User: How can a small helical binder grip a surface where aromatic and aliphatic side chains lie beside charged ones? It has to cover the greasy parts without stranding a charge away from water. The target is dihydrodipicolinate synthase from Coemansia, possibly just one domain of it.

Target sequence: MECIYHEQRSPQIRYKSWTKRELSKYTGSDNGPILIAVKGKVYDVSLGRGFYGTGCAYNVFAGRDASRLLATQSFDDGMTEAELDAPIDSLQDLTDEDLESLDAYVGLFTVKYQCVGDLIED

Starting binder: QFEYLKELVNRLDSSNSYVRALKRAIKLGEKLDEKKHGDTVDFDEDMLVVFGEIDPEIREAVLSQ

This is the structural model for those sequences.
Amino acid sequence: MECIYHEQRSPQIRYKSWTKRELSKYTGSDNGPILIAVKGKVYDVSLGRGFYGTGCAYNVFAGRDASRLLATQSFDDGMTEAELDAPIDSLQDLTDEDLESLDAYVGLFTVKYQCVGDLIED
Amino acid sequence: QFEYLKELVNRLDSSNSYVRALKRAIKLGEKLDEKKHGDTVDFDEDMLVVFGEIDPEIREAVLSQ
């Protein structure tokens, strides 16, 4: 059990393995669930809808593997088909400083949100 | 507003990895706030509370305010 298994507070989100394309459906659209992958783990951040929900400042990370962007304190114009078609980002070129930031975000997400699985390749 | 949080965090000792990570996270929030998305203030407060549960230096700073 990779993350601590949480009780089913969100019956639509079962603990499982997620591909990037499956994850991409969970952007908070239509007031739906919001999932974000960080360092290979998928988190249900729906309780943080004020940050990650539609129209909110951090929505750019919703439905995605946000690891690189969070590690480097950056953002872009949102997910792309090229991103979804590519392999999972290996993060092998991150600096020690980037990894320090990324690990802090893992700590934050682990404390604040429920882990709902692992990110996997198709 | 980020100004209060920035001043608080800038007084913390940068030898602490959680403090360094918090300072970097505030920069991300500033960038996103410049895009005029709402709710970055709530994010900053949650971050202080959560990191205060993990790190005594951050916890003391939060409680002293």
């Amino acid at each position: 059990m990779e993350c601590i298994y949480h009780e089913q507070r969100s019956p639509q989100i079962r603990y499982k393995s997620w591909t990037k394309r499956e994850l991409s459906k969970y952007t908070g659209s239509d007031n739906g669930p919001i999932l974000i992958a960080v360092k290979g783990k998928v988190y249900d951040v729906s309780l943080g809808r004020g940050f990650y929900g539609t129209g909110c400042a951090y929505n750019v990370f919703a439905g995605r593997d946000a690891s690189r962007l969070l590690a480097t304190q950056s953002f872009d114009d949102g997910m792309t088909e090229a991103e979804l078609d590519a392999p999972i980002d290996s993060l092998q070129d991150l600096t020690d400083e980037d990894l320090e930031s990324l690990d802090a975000y893992v700590g934050l997400f682990t404390v604040k949100y429920q882990c709902v699985g692992d990110l996997i390749e198709d | 507003q980020f100004e209060y949080l920035k001043e608080l965090v800038n007084r913390l000792d940068s030898s602490n990895s959680y403090v360094r990570a918090l300072k970097r996270a505030i920069k991300l929030g500033e960038k996103l706030d410049e895009k005029k998305h709402g709710d970055t203030v709530d994010f900053d407060e949650d971050m202080l509370v959560v990191f205060g549960e993990i790190d005594p230096e951050i916890r003391e700073a939060v409680l002293s305010q």

Model: The starting model uses two helices. On the binder's second helix, Arg20 and Arg24 pair with target Glu100, while Leu28 and Leu32 lie near the target's loops. On its third, Phe43, Met47 and Val50 meet aromatic and aliphatic side chains. All structures and changes in binding here are predicted, not measured.

User: In the binder, does changing serine 17 to glycine, arginine 20 to histidine, alanine 25 to glutamate and phenylalanine 43 to tyrosine hurt binding?

Model: Yes, predicted binding suffers badly, and no reliable complex emerges. Histidine probably cannot replace Arg20's salt bridge to target Glu100, and Phe43's place against target Phe51 and Tyr58 may not suit a hydroxyl. No single mutation can be blamed.

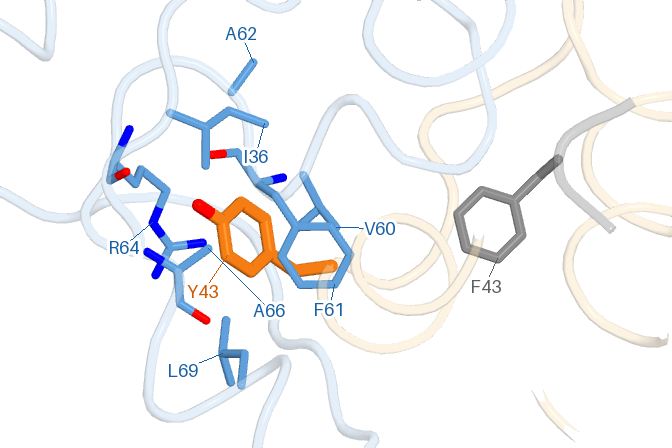
Phenylalanine 43 to tyrosine, overlaid on the earlier pose near target Val60, Phe61 and Leu69, with the old side chain gray, the new one orange and target residues blue. Only one of the repeated predictions is pictured each time, with dashes for its possible hydrogen bonds; the text counts only contacts that most of the models share.

User: Say we engineer leucine 28 to tryptophan. Gain, loss, or no real change?

Model: A predicted loss. Leu28 rests against target Phe61, Gln73 and Ser74, whereas the tryptophan variant has no dependable placement. The larger ring may be hard to accommodate in this design.

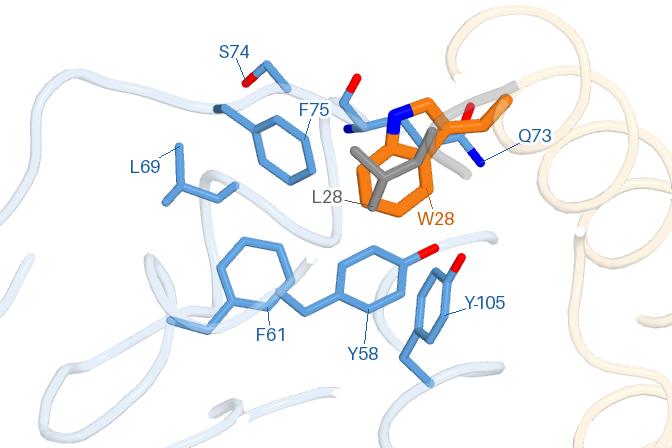
Leucine 28 to tryptophan, with target Phe61, Gln73, Ser74 and Phe75.

User: Is serine 17 to proline deleterious?

Model: No, it is predicted to be advantageous, and becomes the running best. Both residues touch target Glu100, but elsewhere binder Thr40, Phe43 and Ile54 gain contacts with target Tyr58, Tyr52 and Val111, respectively. Position 17 begins the second helix, where proline's rigidity may steady the backbone.

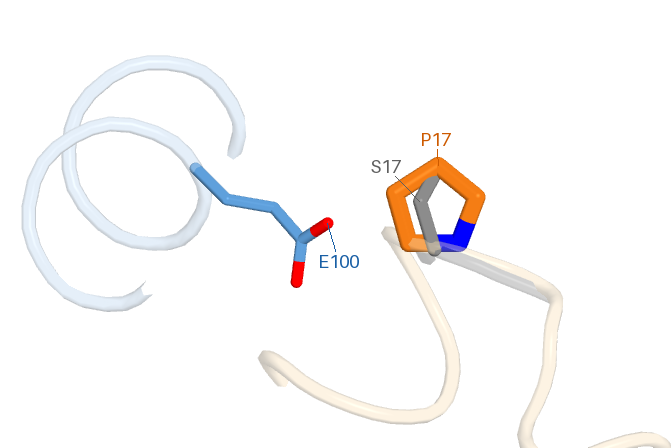
Serine 17 to proline beside target Glu100.

User: Up, down, or flat: binding after arginine 11 to lysine, tyrosine 18 to leucine, glutamate 45 to proline and glutamate 53 to glutamine?

Model: Sharply down, with no credible complex predicted. Of these binder residues, only Tyr18 makes a firm contact, with target Ala104. One suspect is Pro45, since proline inside the third helix would interrupt its backbone hydrogen bonds.

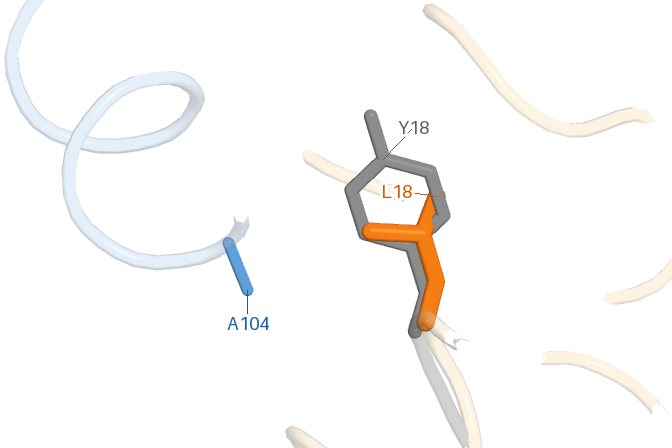
Tyrosine 18 to leucine beside target Ala104.

User: Does leucine 28 to isoleucine retain, exceed, or fall short of the running best's binding?

Model: It falls far short in the prediction. Leu28 lies against target Gln73 and Ser74, but with isoleucine the binder cannot be placed reliably. Branching next to the backbone may suit this helical site poorly, even at equal size.

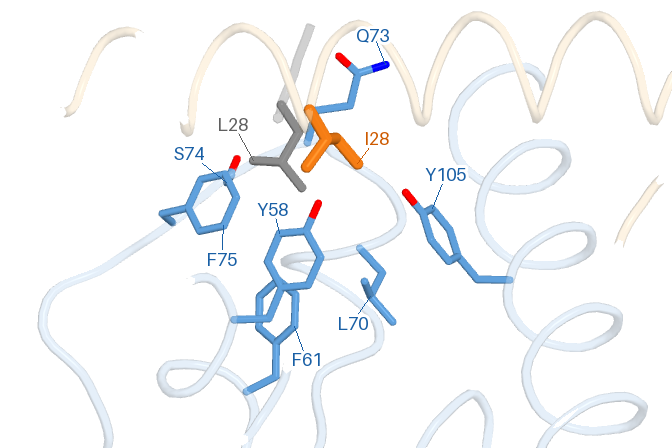
Leucine 28 to isoleucine, with target Phe61, Gln73, Ser74 and Phe75.

User: How does leucine 28 to tryptophan fare now that Pro17 is present?

Model: Far better in the model, making it the running best. Trp28 keeps leucine's contacts with target Gln73 and Ser74, reaches Phe75 and hydrogen-bonds to the Gln73 backbone, which leucine's side chain cannot do. Binder Ala25 gains a backbone hydrogen bond to target Gln73, though Lys35 lets go of target Phe75. The same mutation scored a loss alongside Ser17, so its benefit appears to depend on context.

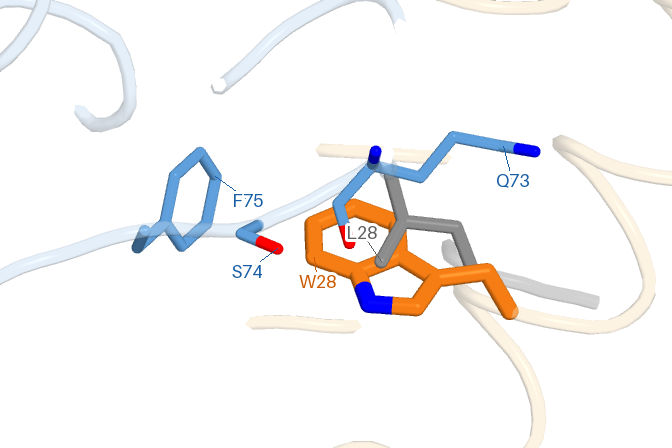
Leucine 28 to tryptophan, with the old binder overlaid on the new pose beside target Gln73, Ser74 and Phe75.

User: Does combining arginine 20 to methionine, arginine 24 to glycine, methionine 47 to asparagine and isoleucine 54 to methionine hurt?

Model: Yes, severely, by prediction, leaving the binding mode unresolved. The lost arginines form salt bridges with target Glu100 and, for Arg24, Glu97 too, which neutral replacements cannot supply. Asparagine also puts a polar group where Met47 covers target Tyr105.

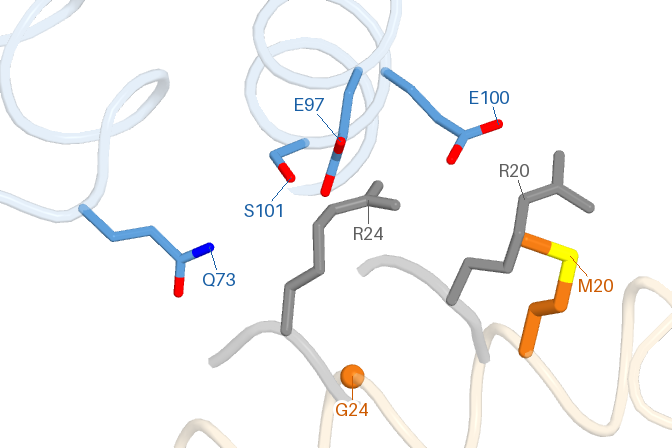
Arginine 24 to glycine and arginine 20 to methionine, overlaid on the earlier pose near target Glu97, Glu100 and Ser101.

User: Suppose we introduce arginine 11 to lysine, proline 17 to lysine and serine 64 to alanine. Gain, loss, or neither?

Model: A computed loss. Lys17 still touches target Glu100 but forms no salt bridge, and binder Phe43 loses target Leu108. Positions 11 and 64 stay off the interface. Giving up proline's rigidity is a plausible cause, though not an isolated one.

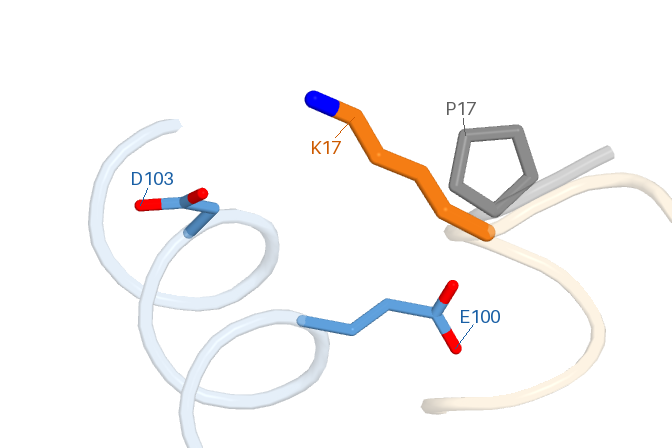
Proline 17 to lysine near target Glu100 and Asp103.

User: Is it deleterious to combine arginine 24 to alanine, alanine 25 to lysine, aspartate 42 to glutamate and isoleucine 54 to leucine?

Model: Yes, strongly so in the prediction, which yields no trustworthy arrangement. Alanine cannot reproduce Arg24's salt bridges or its hydrogen bond to target Ser101. Lysine may also crowd the spot where Ala25's backbone meets target Gln73.

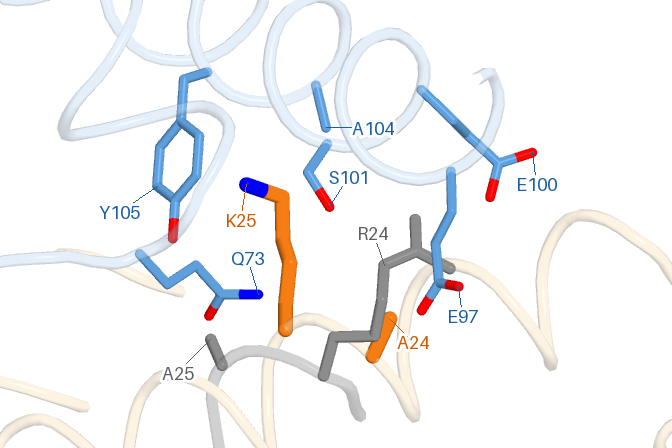
Arginine 24 to alanine and alanine 25 to lysine, overlaid on the earlier pose near target Gln73, Glu97, Glu100 and Ser101.

User: Up, down, or flat after arginine 24 to asparagine, aspartate 39 to histidine, threonine 40 to alanine and isoleucine 54 to valine?

Model: Far down in the model, and the placement is uncertain. Asparagine is polar but probably too short, and lacks the charge, to bridge target Glu97 and Glu100. Valine also shortens the side chain facing target Gly107 and Val111, so the blame could be shared.

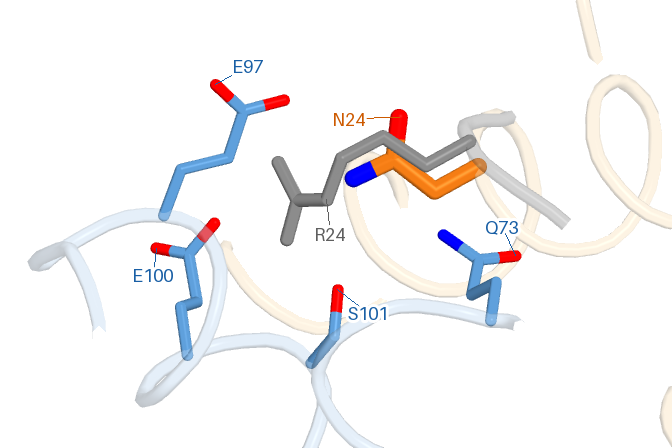
Arginine 24 to asparagine, overlaid on the earlier pose near target Glu97, Glu100 and Ser101.

User: Take proline 17 to isoleucine, aspartate 42 to phenylalanine, methionine 47 to isoleucine and phenylalanine 51 to leucine. Does that retain, exceed, or fall short of the running best?

Model: It is predicted to fall far short, without a convincing complex. Proline's constraint goes, and the binder's Met47 and Phe51 change shape where they meet target Tyr105, Ala104 and Leu108. Greasy side chains alone are apparently not enough.

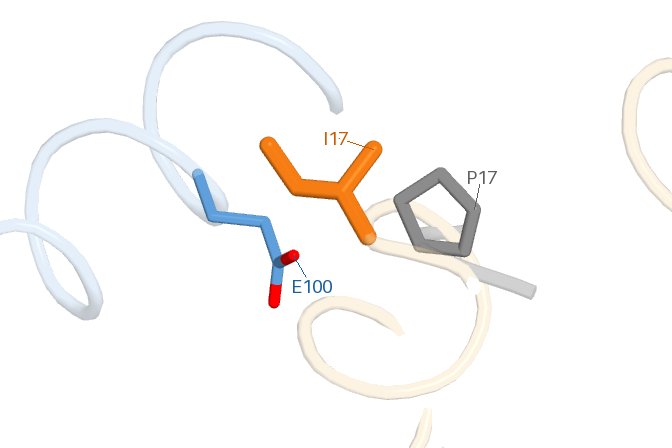
Proline 17 to isoleucine, overlaid on the earlier pose beside target Glu100.

User: How does the variant with arginine 20 to asparagine, alanine 25 to serine, phenylalanine 43 to glutamate and isoleucine 54 to aspartate fare?

Model: Much worse, according to a prediction that cannot settle on a pose. Phe43 nestles among target Phe51, Tyr52, Tyr58 and Leu108, and Ile54 against target Val111. Carboxylates there would probably lose water without finding partners. Arg20's positive charge disappears too.

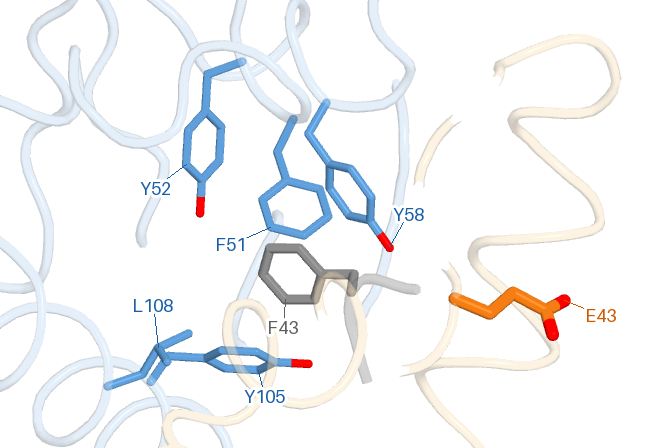
Phenylalanine 43 to glutamate, overlaid on the earlier pose among target Phe51, Tyr52, Tyr58, Tyr105 and Leu108.

User: Does glycine 29 to alanine hurt binding?

Model: Yes, predicted binding drops steeply and the docking becomes unreliable. Gly29 has no steady contact with the target, so contacts do not explain this. Perhaps the added methyl crowds the binder's own core.

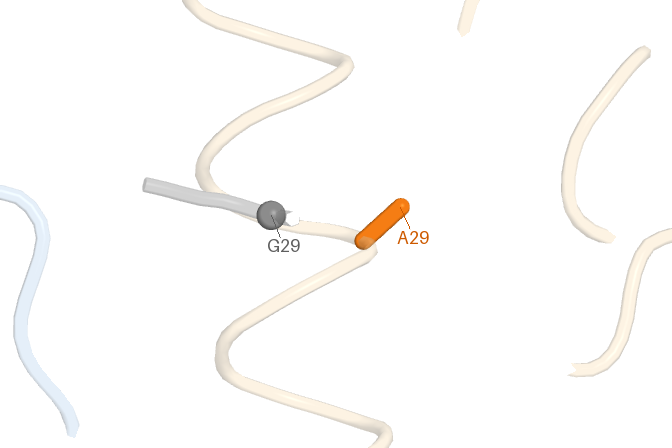
Glycine 29 to alanine, with no target residue close enough to draw.

User: Say we make alanine 25 to asparagine, aspartate 42 to methionine, aspartate 46 to tyrosine and valine 50 to tryptophan. Gain, loss, or no real change?

Model: A large predicted loss, with no well-defined complex. Tyrosine gives up Asp46's salt bridge to target Lys112, and tryptophan may overfill the space Val50 occupies against target Leu108 and Val111.

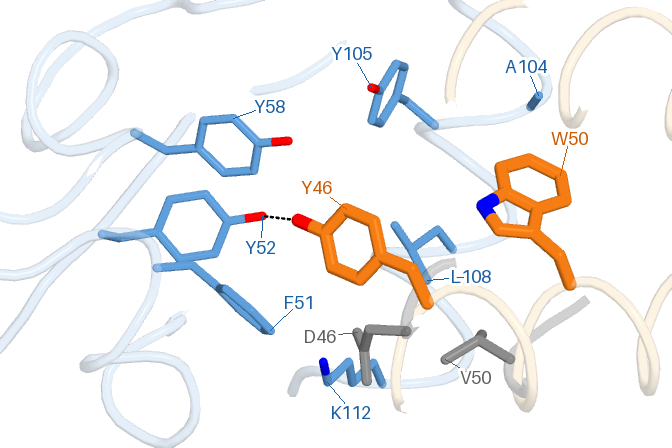
Aspartate 46 to tyrosine and valine 50 to tryptophan near target Phe51, Leu108 and Lys112.

User: Is a variant with arginine 20 to glutamate, phenylalanine 43 to tyrosine, aspartate 46 to glutamate and isoleucine 54 to alanine deleterious?

Model: Yes, markedly, in a prediction that gives no secure pose. Glu20 would repel target Glu100 where arginine attracts it, and alanine removes most of the side chain covering target Val111. These could mask any effect of the milder changes at 43 and 46.

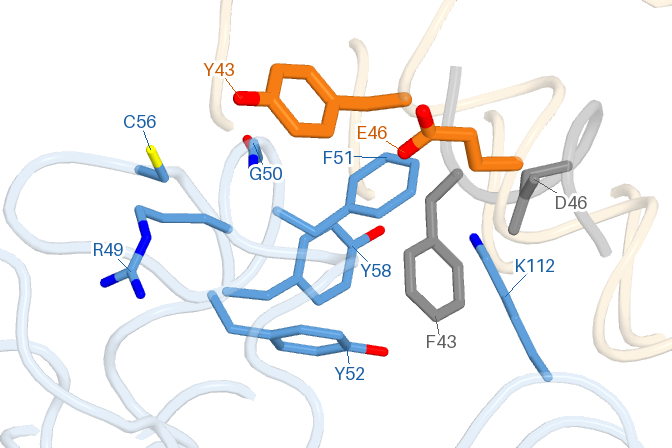
Phenylalanine 43 to tyrosine and aspartate 46 to glutamate, overlaid on the earlier pose near target Phe51, Tyr52, Tyr58 and Lys112.

User: Up, down, or flat after glutamate 3 to aspartate, tyrosine 18 to leucine, lysine 36 to tyrosine and valine 50 to threonine?

Model: Predicted binding is up, and this becomes the running best. Tyr36 lies against target Ala57 and Phe75, where lysine makes no lasting contact. Thr50, similar in shape to valine, keeps target Leu108 and Val111 and adds Lys112. Leu18 still meets target Ala104, and position 3 stays clear. A few contacts lapse, including binder Phe43's with target Leu108. The new ring may help, but credit belongs to the set.

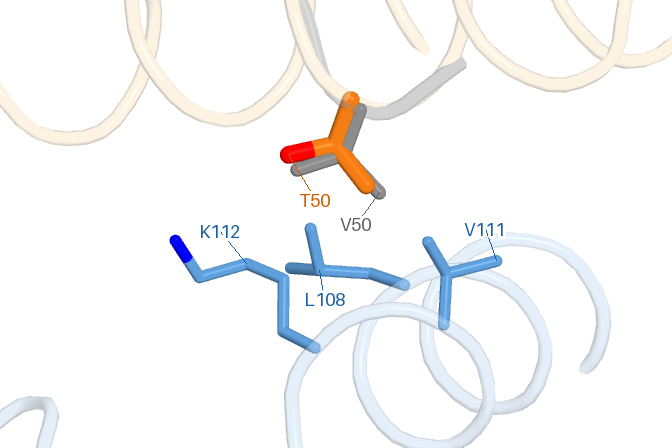
Valine 50 to threonine beside target Leu108, Val111 and Lys112.

User: Does aspartate 42 to glutamine retain, exceed, or fall short of the running best's binding?

Model: It roughly retains it in the model, and Asp42 stays. Either side chain only grazes target Phe51, so the charge seems to matter little here.

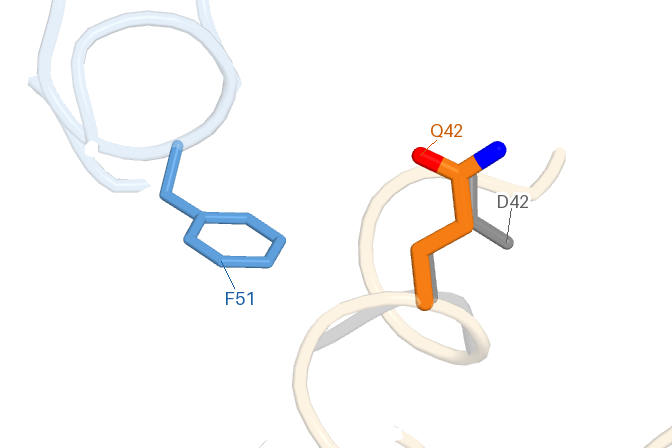
Aspartate 42 to glutamine near target Phe51.

User: How does lysine 35 to glutamate fare?

Model: About equally, by prediction, so Lys35 is kept. Neither residue steadily touches the target, which probably explains why reversing the charge has so little effect.

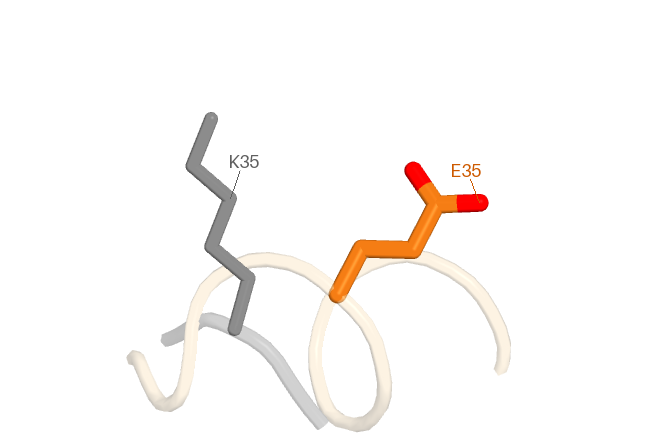
Lysine 35 to glutamate, with no target residue near enough to show.

User: Does changing asparagine 16 to arginine, leucine 48 to isoleucine and phenylalanine 51 to tyrosine hurt?

Model: No, it is predicted to help, and all three are carried forward. Binder Tyr51 keeps phenylalanine's packing against target Ala104 and Leu108, adds Gly107 and hydrogen-bonds to the backbone of Ala104 and Leu108, presumably through its hydroxyl. Binder Trp28 trades target Phe61 for Tyr105. Positions 16 and 48 make no steady contact, so tyrosine is the likeliest contributor, though it is not tested alone.

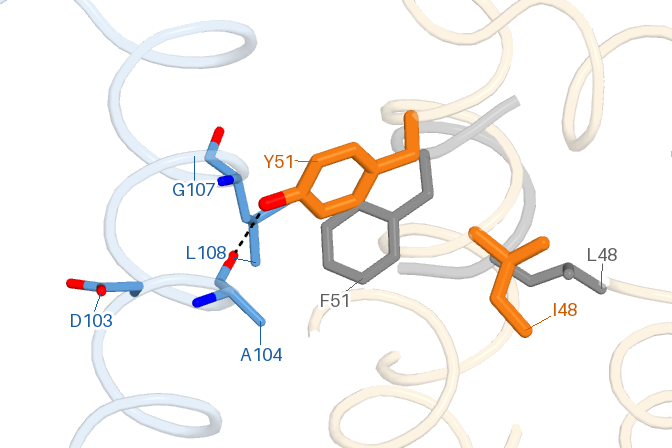
Phenylalanine 51 to tyrosine and leucine 48 to isoleucine, with target Ala104, Gly107 and Leu108.

User: Which design is best overall?

Model: That last variant, which has a confidently modelled interface and is predicted to bind far better than the start.

Final binder: QFDYLKELVNRLDSSRPLVRALKRAIKWGEKLDEKYHGDTVDFDEDMIVTYGEIDPEIREAVLSQ

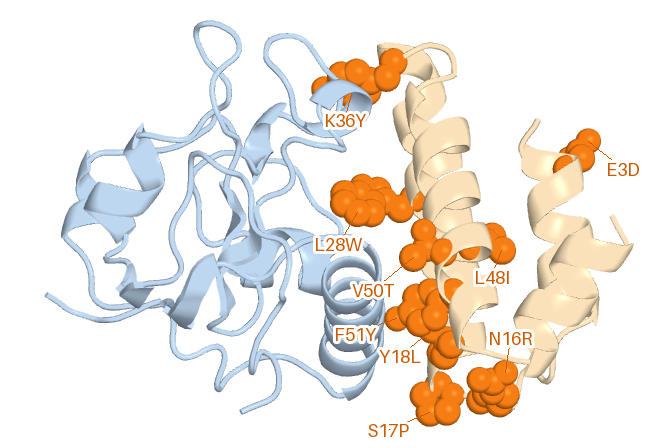
The final complex, with the target pale blue, the binder pale orange and side chains that differ from the start as orange spheres.

User: What does this target want from a binder?

Model: The predictions favor arginines at binder positions 20 and 24, facing the target's acidic Glu97 and Glu100, and Asp46 opposite target Lys112. Between these charges they favor nonpolar packing: Phe43 in the target's aromatic cluster, Met47 over target Tyr105, compact valine or threonine at 50, and Ile54 against target Val111. Most of these preferences are inferred from contacts and grouped mutations.

Rings that also donate hydrogen bonds appear well suited, with Trp28 reaching the backbone of target Gln73 and Tyr51 that of target Ala104 and Leu108. Binder Tyr36 adds cover over target Phe75. The clearest single gains come from Pro17 and, once it is present, Trp28, while positions 35 and 42 tolerate the polar swaps tried alone.

The predictions argue against isoleucine at 28 and alanine in place of Gly29. Less directly, they warn against removing the arginines, putting acids on the nonpolar face, adding bulk at 50 or placing proline inside the third helix.